A phenylalanine on a loop just beyond a helix marks one end of this site on a putative toxin from Xanthomonas. Beside it runs a helical surface of leucines, alanines and a methionine, bordered by arginines and glutamates.

Target sequence: SDPALISDFHRAQGEHAEITLRASLELFLSQFGDGPGGALASAPAALMRGVASEIRVLDAIGEVKNTEKIVTSHGSTIPDFQNVRQVGEIKDTKRVSDTAQLKAQREHANNTGRDHVVVTGENTKVSKTVEQQSKVIRRDDLGPLK

Starting design, a 94-residue minibinder: SRERKIAIGFYLIYVFSLALYEGKSVDEAADEAEKAEEEYASGGKNIEKFLEKLAKYPEVIRKVIEVLEEIKEKKPNLREPIEKQIERLRKLLN

The two are predicted to dock like this:
């Protein structure tokens, strides 16, 4: 393989590693605050996988991490990305169901004339409701592997 | 216990992070962290042995400390466990 190409690839991974480390520590430690969910919400490995995959996918598709909270009849949520045509969420998971989070994002997308997009792995089990009511985009670089 | 869960979480974050800094993929880093978690749950792994490996990567240690210092200021109720982790990590930089 090309040594210069490999060097560029490792540099990009190093940048993702630093951002992933910070996000993972912040998210992990937030579970021990005074908030209503004082218990661990997910296993640390699964939490870190989700953070790392989100960062990588956003970079690959050219989107900036969205920080705007939206408020809907299904609750509040912060979609992973938003642009002029889409409200989107990245799920590196075994399963995706139509949670309050996704319902809120879809309502917001509909109210603003945009598509609700859910990015998953090729082997992710996606509920019928999400398949029918959102645009599911499957990527071969998201789990589960098979 | 709460202290045990925090210690395990830090350990797994270090395992994952070091794998990423070594240039491994997200899938590879996650597999290593999952394996480490399983080994810890079965009573087998010595966290101190991993910390000796981590000591060979001071740039990773310094970044973890930097982030922990920032979080410590945001979360005063977690000050003590975070300070203990920072102290342990600083000893590795000697």
């Amino acid at each position: 393989s090309d040594p210069a190409l490999i060097s560029d690839f490792h540099r990009a991974q190093g940048e993702h590693a630093e951002i992933t480390l910070r996000a993972s520590l912040e998210l992990f430690l937030s579970q021990f605050g005074d908030g209503p969910g004082g218990a661990l919400a997910s296993a640390p490995a699964a939490l870190m996988r989700g953070v790392a995959s989100e960062i990588r996918v956003l970079d690959a598709i050219g989107e900036v991490k969205n920080t705007e909270k939206i408020v809907t009849s299904h609750g509040s949520t912060i979609p992973d990305f938003q642009n002029v045509r889409q409200v989107g969420e990245i799920k590196d998971t075994k399963r995706v169901s139509d949670t309050a989070q996704l319902k809120a994002q879809r309502e917001h997308a509909n109210n603003t004339g945009r598509d609700h997009v859910v990015v998953t792995g090729e082997n992710t089990k996606v509920s019928k409701t999400v398949e029918q009511q959102s645009k599911v985009i499957r990527r071969d670089d998201l789990g589960p592997l098979k | 216990s709460r202290e045990r869960k925090i210690a395990i979480g830090f350990y797994l974050i270090y395992v994952f992070s070091l794998a990423l800094y070594e240039g491994k993929s997200v899938d590879e880093a996650a597999d290593e962290a999952e394996k480490a978690e399983e080994e810890y749950a079965s009573g087998g792994k010595n966290i101190e042995k991993f910390l000796e490996k981590l000591a060979k990567y001071p740039e990773v240690i310094r970044k973890v400390i930097e982030v922990l210092e920032e979080i410590k200021e945001k979360k005063p109720n977690l000050r003590e466990p975070i300070e203990k982790q920072i102290e342990r990590l600083r000893k590795l930089l000697n």

The structures and outcomes described here all came from computation, and none was measured at the bench.

At the start, the binder's first helix lay across that surface, from the target's F32 to its A17. The second helix met the target's R49 and A52, and the fourth ran along its E18, R22, L25 and E26. Each trial made swaps in the parent, meaning the best binder so far.

Trial 1 was L12V+I71V. The binder's L12 had rested on the target's P44, and its I71 on L25, E26 and L29. The result was expected to be a stronger binder and became the parent. V12 reached the target's A45 as well as P44, while V71 only grazed E26 and L29. Smaller side chains may have let the helices settle more comfortably, though neither swap could be credited alone.

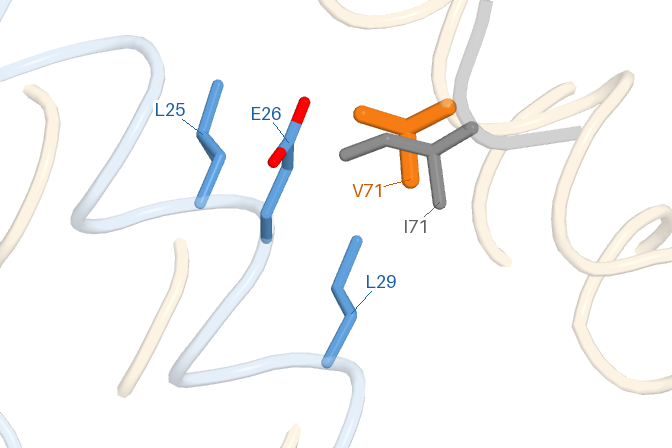
I71V beside the target's L25, E26 and L29, with the old side chain in gray, the new one in orange and target residues in blue. Only one of the repeated predictions is pictured each time, with dashes for its possible hydrogen bonds; only those that persist from model to model count as bonds in the text.

Trial 2 tried L20A+K63F. The binder's L20 had lain against the target's A17 and T20, with a backbone hydrogen bond to Q13, and its K63 had formed a salt bridge with E18. The pair was predicted to diminish binding sharply. A20 hardly reached the target, and F63 met the target's F9, E18 and L21 but could not pair charges. Hydrophobic contacts with the target's L25, F28 and F32 also thinned, so the new ring apparently repaid little of what was lost.

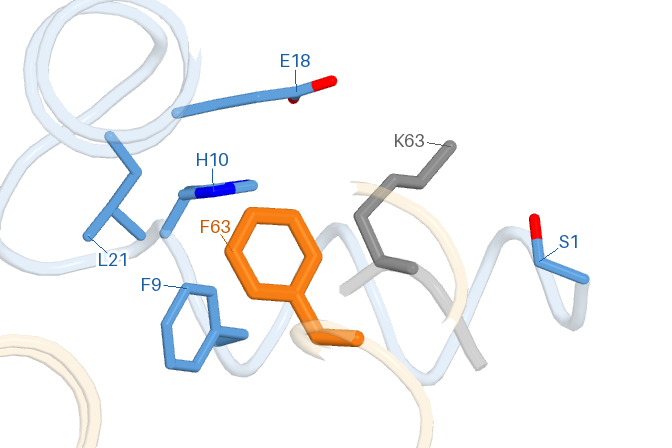
K63F with the target's F9, E18 and L21.

In trial 3, F16Y+E37I, the binder's F16 had been nestled among the target's M48, R49 and A52, and its E37 had hydrogen-bonded to the backbone of A45. Predicted binding was about unchanged, and the parent stayed. The binder shifted, with Y16 hydrogen-bonding to the target's S24 and keeping M48, while I37 made no lasting contact. Gains at the target's P44, M48 and L29 may have offset losses at F32 and L25.

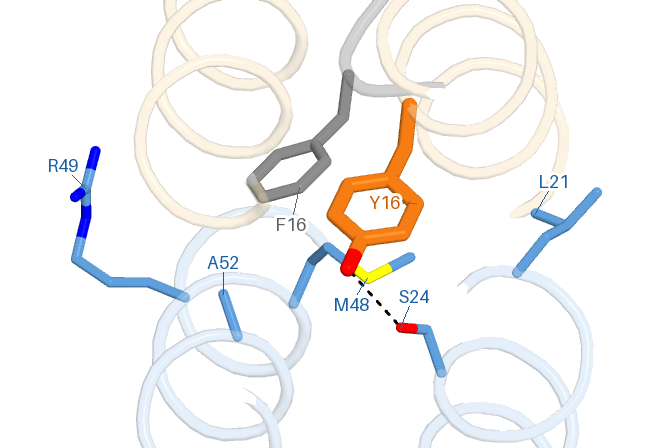
F16Y with the target's S24, M48, R49 and A52.

Trial 4, F16L+A30L, replaced the same ring along with the binder's A30, which had touched the target's R49. This design was expected to be a weaker binder. L16 merely brushed the target's M48, although L30 reached both M48 and R49. Added bulk on the neighboring helix seemed a poor substitute for the broad face of the ring.

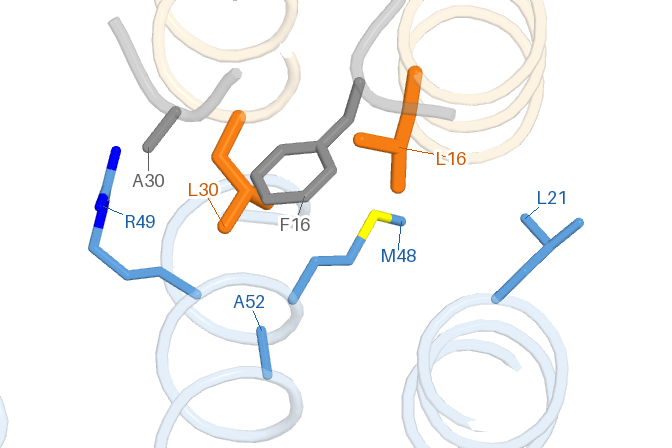
F16L+A30L among the target's L21, M48, R49 and A52.

Trial 5 combined F16W+V67F. The binder's F16 had covered the target's M48, R49 and A52, and its V67 had sat against L21, R22 and L25. A much weaker binder was expected. W16 picked up the target's T20 but left R49, F67 left L21, and the binder's F10 lost the target's L25. Either enlarged side chain could have held the helices off the surface.

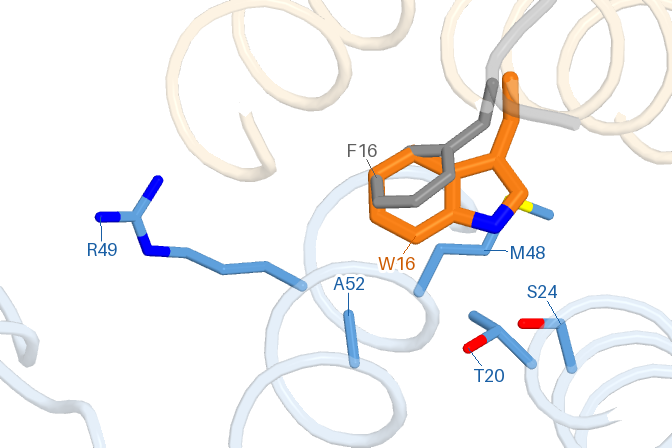
F16W near the target's T20, M48, R49 and A52.

Trial 6 was V12G+L20A, at binder positions that had contacted the target's P44 and A45, and its A17 and T20, respectively. These swaps were predicted to diminish binding. G12 only skimmed the target's M48 and A20 its A17. Both removed hydrophobic surface, and glycine tends to destabilize a helix, so either could have contributed.

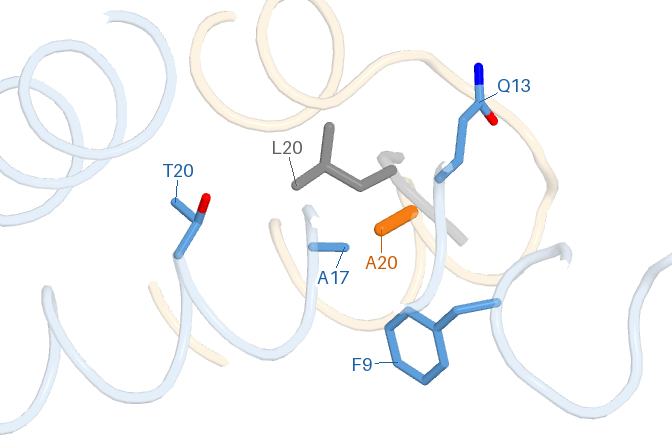
L20A opposite the target's Q13, A17 and T20.

Trial 7 brought S17T+R88K. The binder's S17 had been just within reach of the target's L21 and M48, and its R88 had no consistent contact. The pair was predicted to boost binding and was carried forward. T17 settled against the target's L21, while the binder's L20, D27 and K75 gained the target's H16, L145 and E26, respectively. K88 stayed out of the interface. Threonine's extra methyl filling a gap was the likelier explanation, but it was not tested alone.

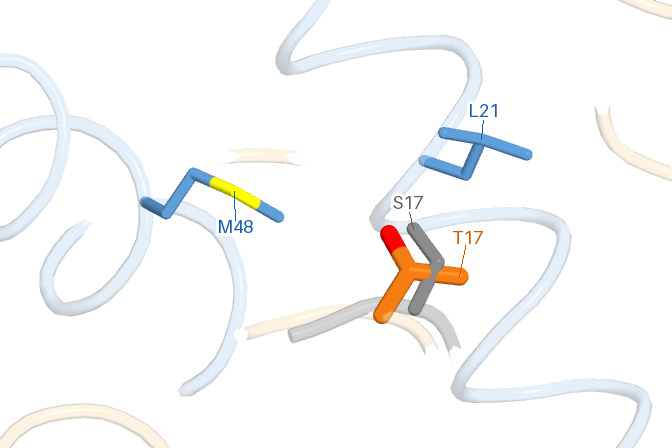
S17T next to the target's L21 and M48.

In trial 8, E70D+K75Q, the binder's E70 had formed a salt bridge with the target's R22, and its K75 had lain along E26 and L29. Binding was predicted to stay about level, so neither swap was kept. D70 preserved the bridge, and Q75 touched the target only lightly. This edge appeared to tolerate a shorter acid and a looser loop contact.

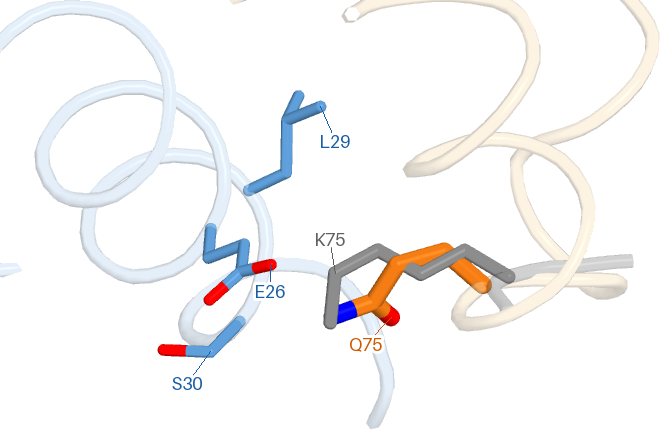
K75Q by the target's E26, L29 and S30.

Trial 9 made R2K+F16S. The binder's R2 had leaned on the target's F32, and its F16 on M48, R49 and A52. The design was expected to bind more weakly. K2 still met F32, but S16 retained only M48, which made the missing ring the more plausible cause. The binder's D27 also came close to the target's D92, a like charge.

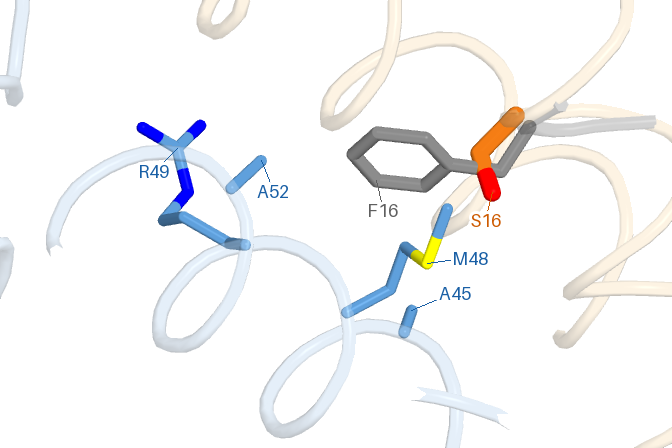
F16S facing the target's M48, R49 and A52.

Trial 10 paired F16Y+V64L, changing the ring over the target's M48, R49 and A52 and a valine that had touched its L21. Together they were predicted to diminish binding. Both new residues kept the old partners, but the binder's V26 lost the target's R49, and its K74 lost a salt bridge to E26. Since tyrosine had been tolerated in trial 3, the larger L64 may have nudged the fourth helix, though the two backgrounds differed.

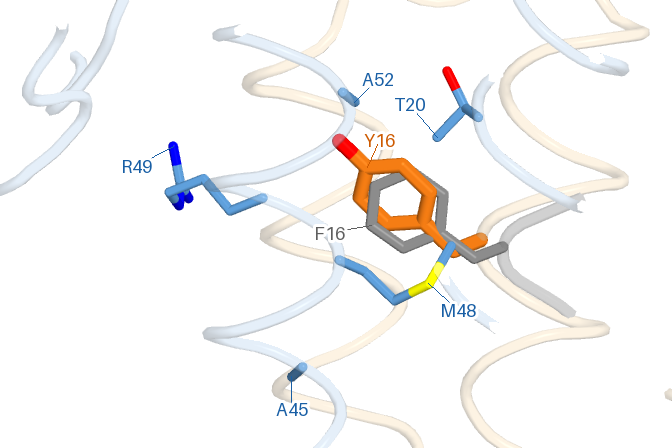
F16Y against the target's M48, R49 and A52.

Trial 11 was N77R, in a binder loop where the asparagine had hydrogen-bonded to the backbone of the target's F32. No real change in binding was predicted, and the parent was retained. R77 formed a salt bridge with the target's D34 instead, probably an even trade of polar contacts at the rim.

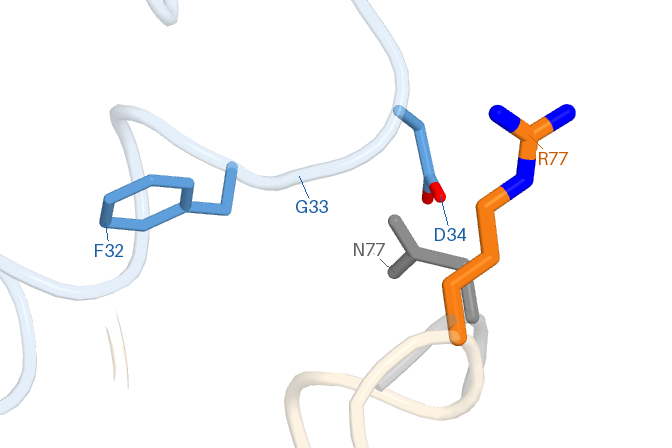
N77R near the target's F32, G33 and D34.

Trial 12 tested F16Y+G23N. The binder's F16 had contacted the target's M48, R49 and A52, and its loop residue G23 had grazed Q13. The outcome was expected to be a weaker binder. Y16 held the same partners and N23 rested on Q13, but the binder's V26 again lost the target's R49, and its N77 lost the bond to F32. The loop may have needed glycine's flexibility, or the hydroxyl may have fitted poorly in this pose. The contacts did not settle it.

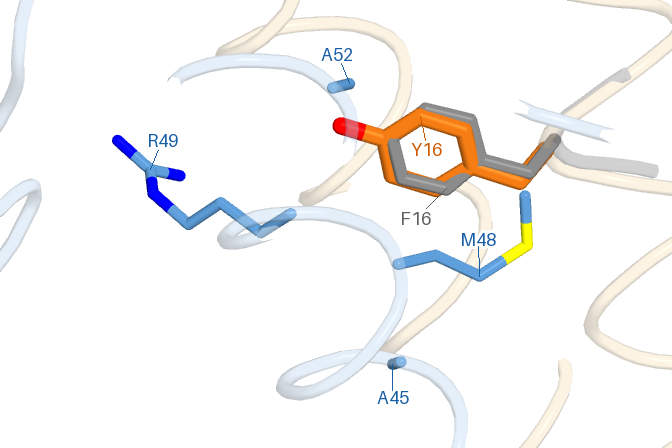
F16Y with the target's A45, M48, R49 and A52.

In trial 13, A33L+V67A, the binder's A33 had touched the target's A45, and its V67 had bridged L21, R22 and L25. This was predicted to diminish binding greatly. L33 still met A45, but A67 fell short of L25, and the binder's V12 and F16 lost the target's A45 and R49, respectively. Leucine may have crowded one side while alanine left a hollow on the other.

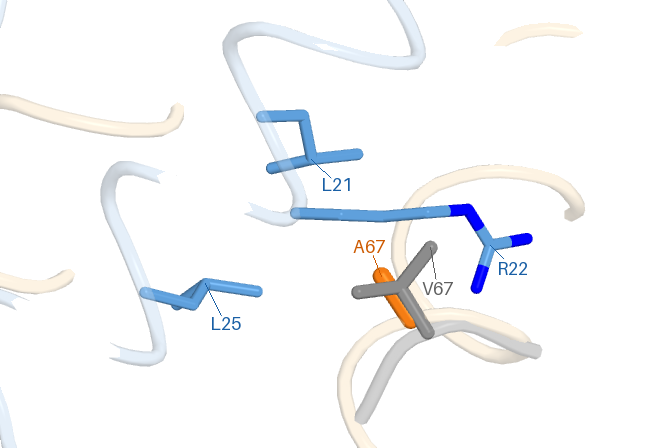
V67A over the target's L21, R22 and L25.

Trial 14 was D27A. The binder's aspartate had formed a salt bridge with the target's R49 and touched its L145. The swap was predicted to boost binding substantially, and it entered the parent. A27 lay against the target's D141 and L142, with a backbone-to-backbone hydrogen bond to D141. The binder's S25 also reached D141, and its V26 gained the target's S53 and L142. Removing a carboxylate near acidic target residues probably let the start of the second helix dock against this loop, which outweighed the lost bridge.

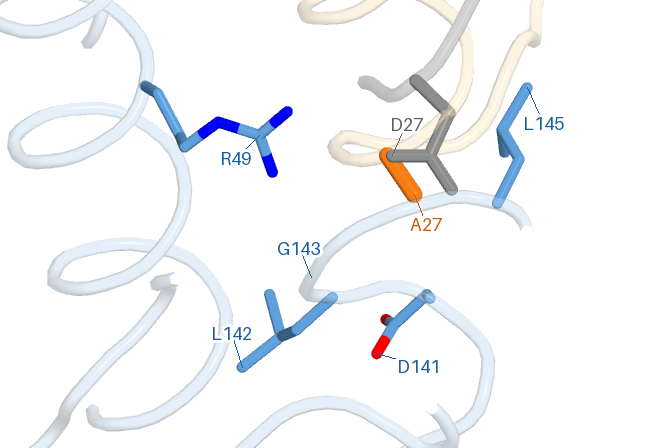
D27A with the target's R49, D141, L142 and L145.

Trial 15, A27Y+E37I, replaced that alanine against the target's D141 and L142, and the glutamate bonded to the backbone of its A45. It was expected to be a far weaker binder. Y27 touched the target's R49, D141, L142 and L145 and hydrogen-bonded to the loop backbone, while I37 just brushed S42. Yet the binder's S25 and V26 lost their recent gains. E37I had been tolerated in trial 3, so the ring probably wedged the helix away, though the lost bond to A45 may have mattered too.

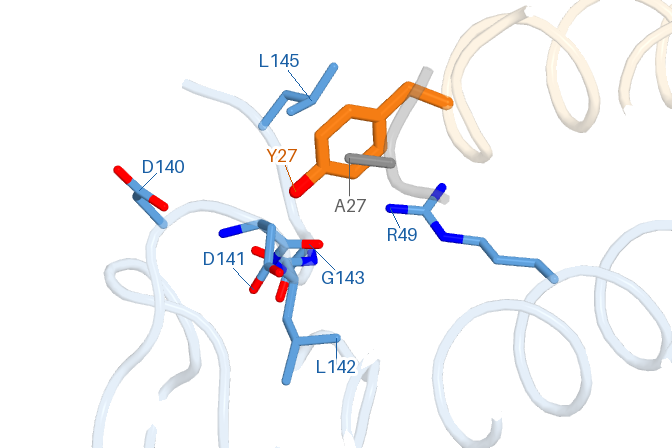
A27Y among the target's R49, D141, L142, G143 and L145.

Trial 16 was E22R, at a binder position that had only glanced off the target's Q13. Predicted binding hardly moved, and the swap was not adopted. The arginine found no stable partner, although the binder's Y21 gained the target's E18. The position was probably too peripheral for its charge to matter.

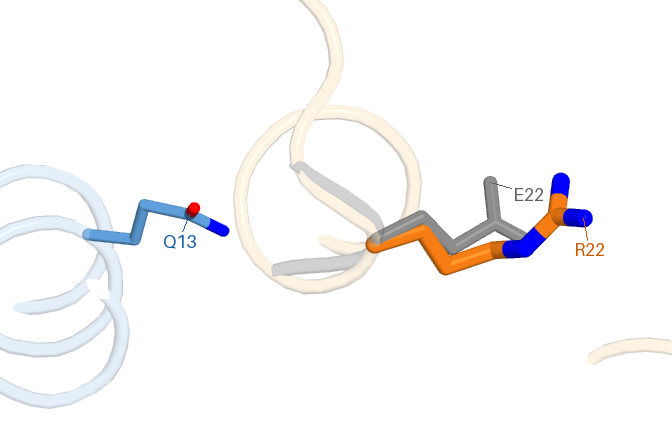
E22R near the target's Q13.

The best design came from trial 14 and carried L12V+S17T+D27A+I71V+R88K. It was expected to be a much stronger binder than the starting design, and its interface was modelled with confidence.

Final sequence: SRERKIAIGFYVIYVFTLALYEGKSVAEAADEAEKAEEEYASGGKNIEKFLEKLAKYPEVIRKVIEVLEEVKEKKPNLREPIEKQIEKLRKLLN

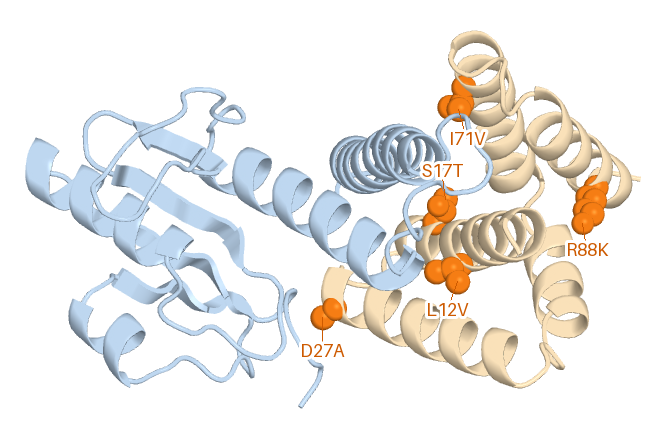
The final complex, with the target in pale blue, the binder in pale orange and side chains that differ from the start as orange spheres.

For this target, the predictions favored a closely fitted hydrophobic center. The binder's F10 and I13 covered the target's L25, with I6 and L78 at its F32. Binder position 16 was best served by phenylalanine over the target's M48, R49 and A52. Designs with leucine, serine or tryptophan there ranked lower, and those with tyrosine at best tied, always alongside another swap. Leucine at binder position 20 and valine at 67 were worth keeping, and valine at 12 and 71 and threonine at 17 appeared in improved designs.

The clearest preference was for a small, uncharged residue at binder position 27, allowing close approach to the target's D141 and L142. Around the rim, the favored design paired its K63, E70, K74 and E34 with the target's E18, R22, E26 and R49, respectively. The predictions argued against an acid or a large ring at binder position 27, against stripping hydrophobic side chains from the center, and against assuming that an extra contact or salt bridge makes a better fit.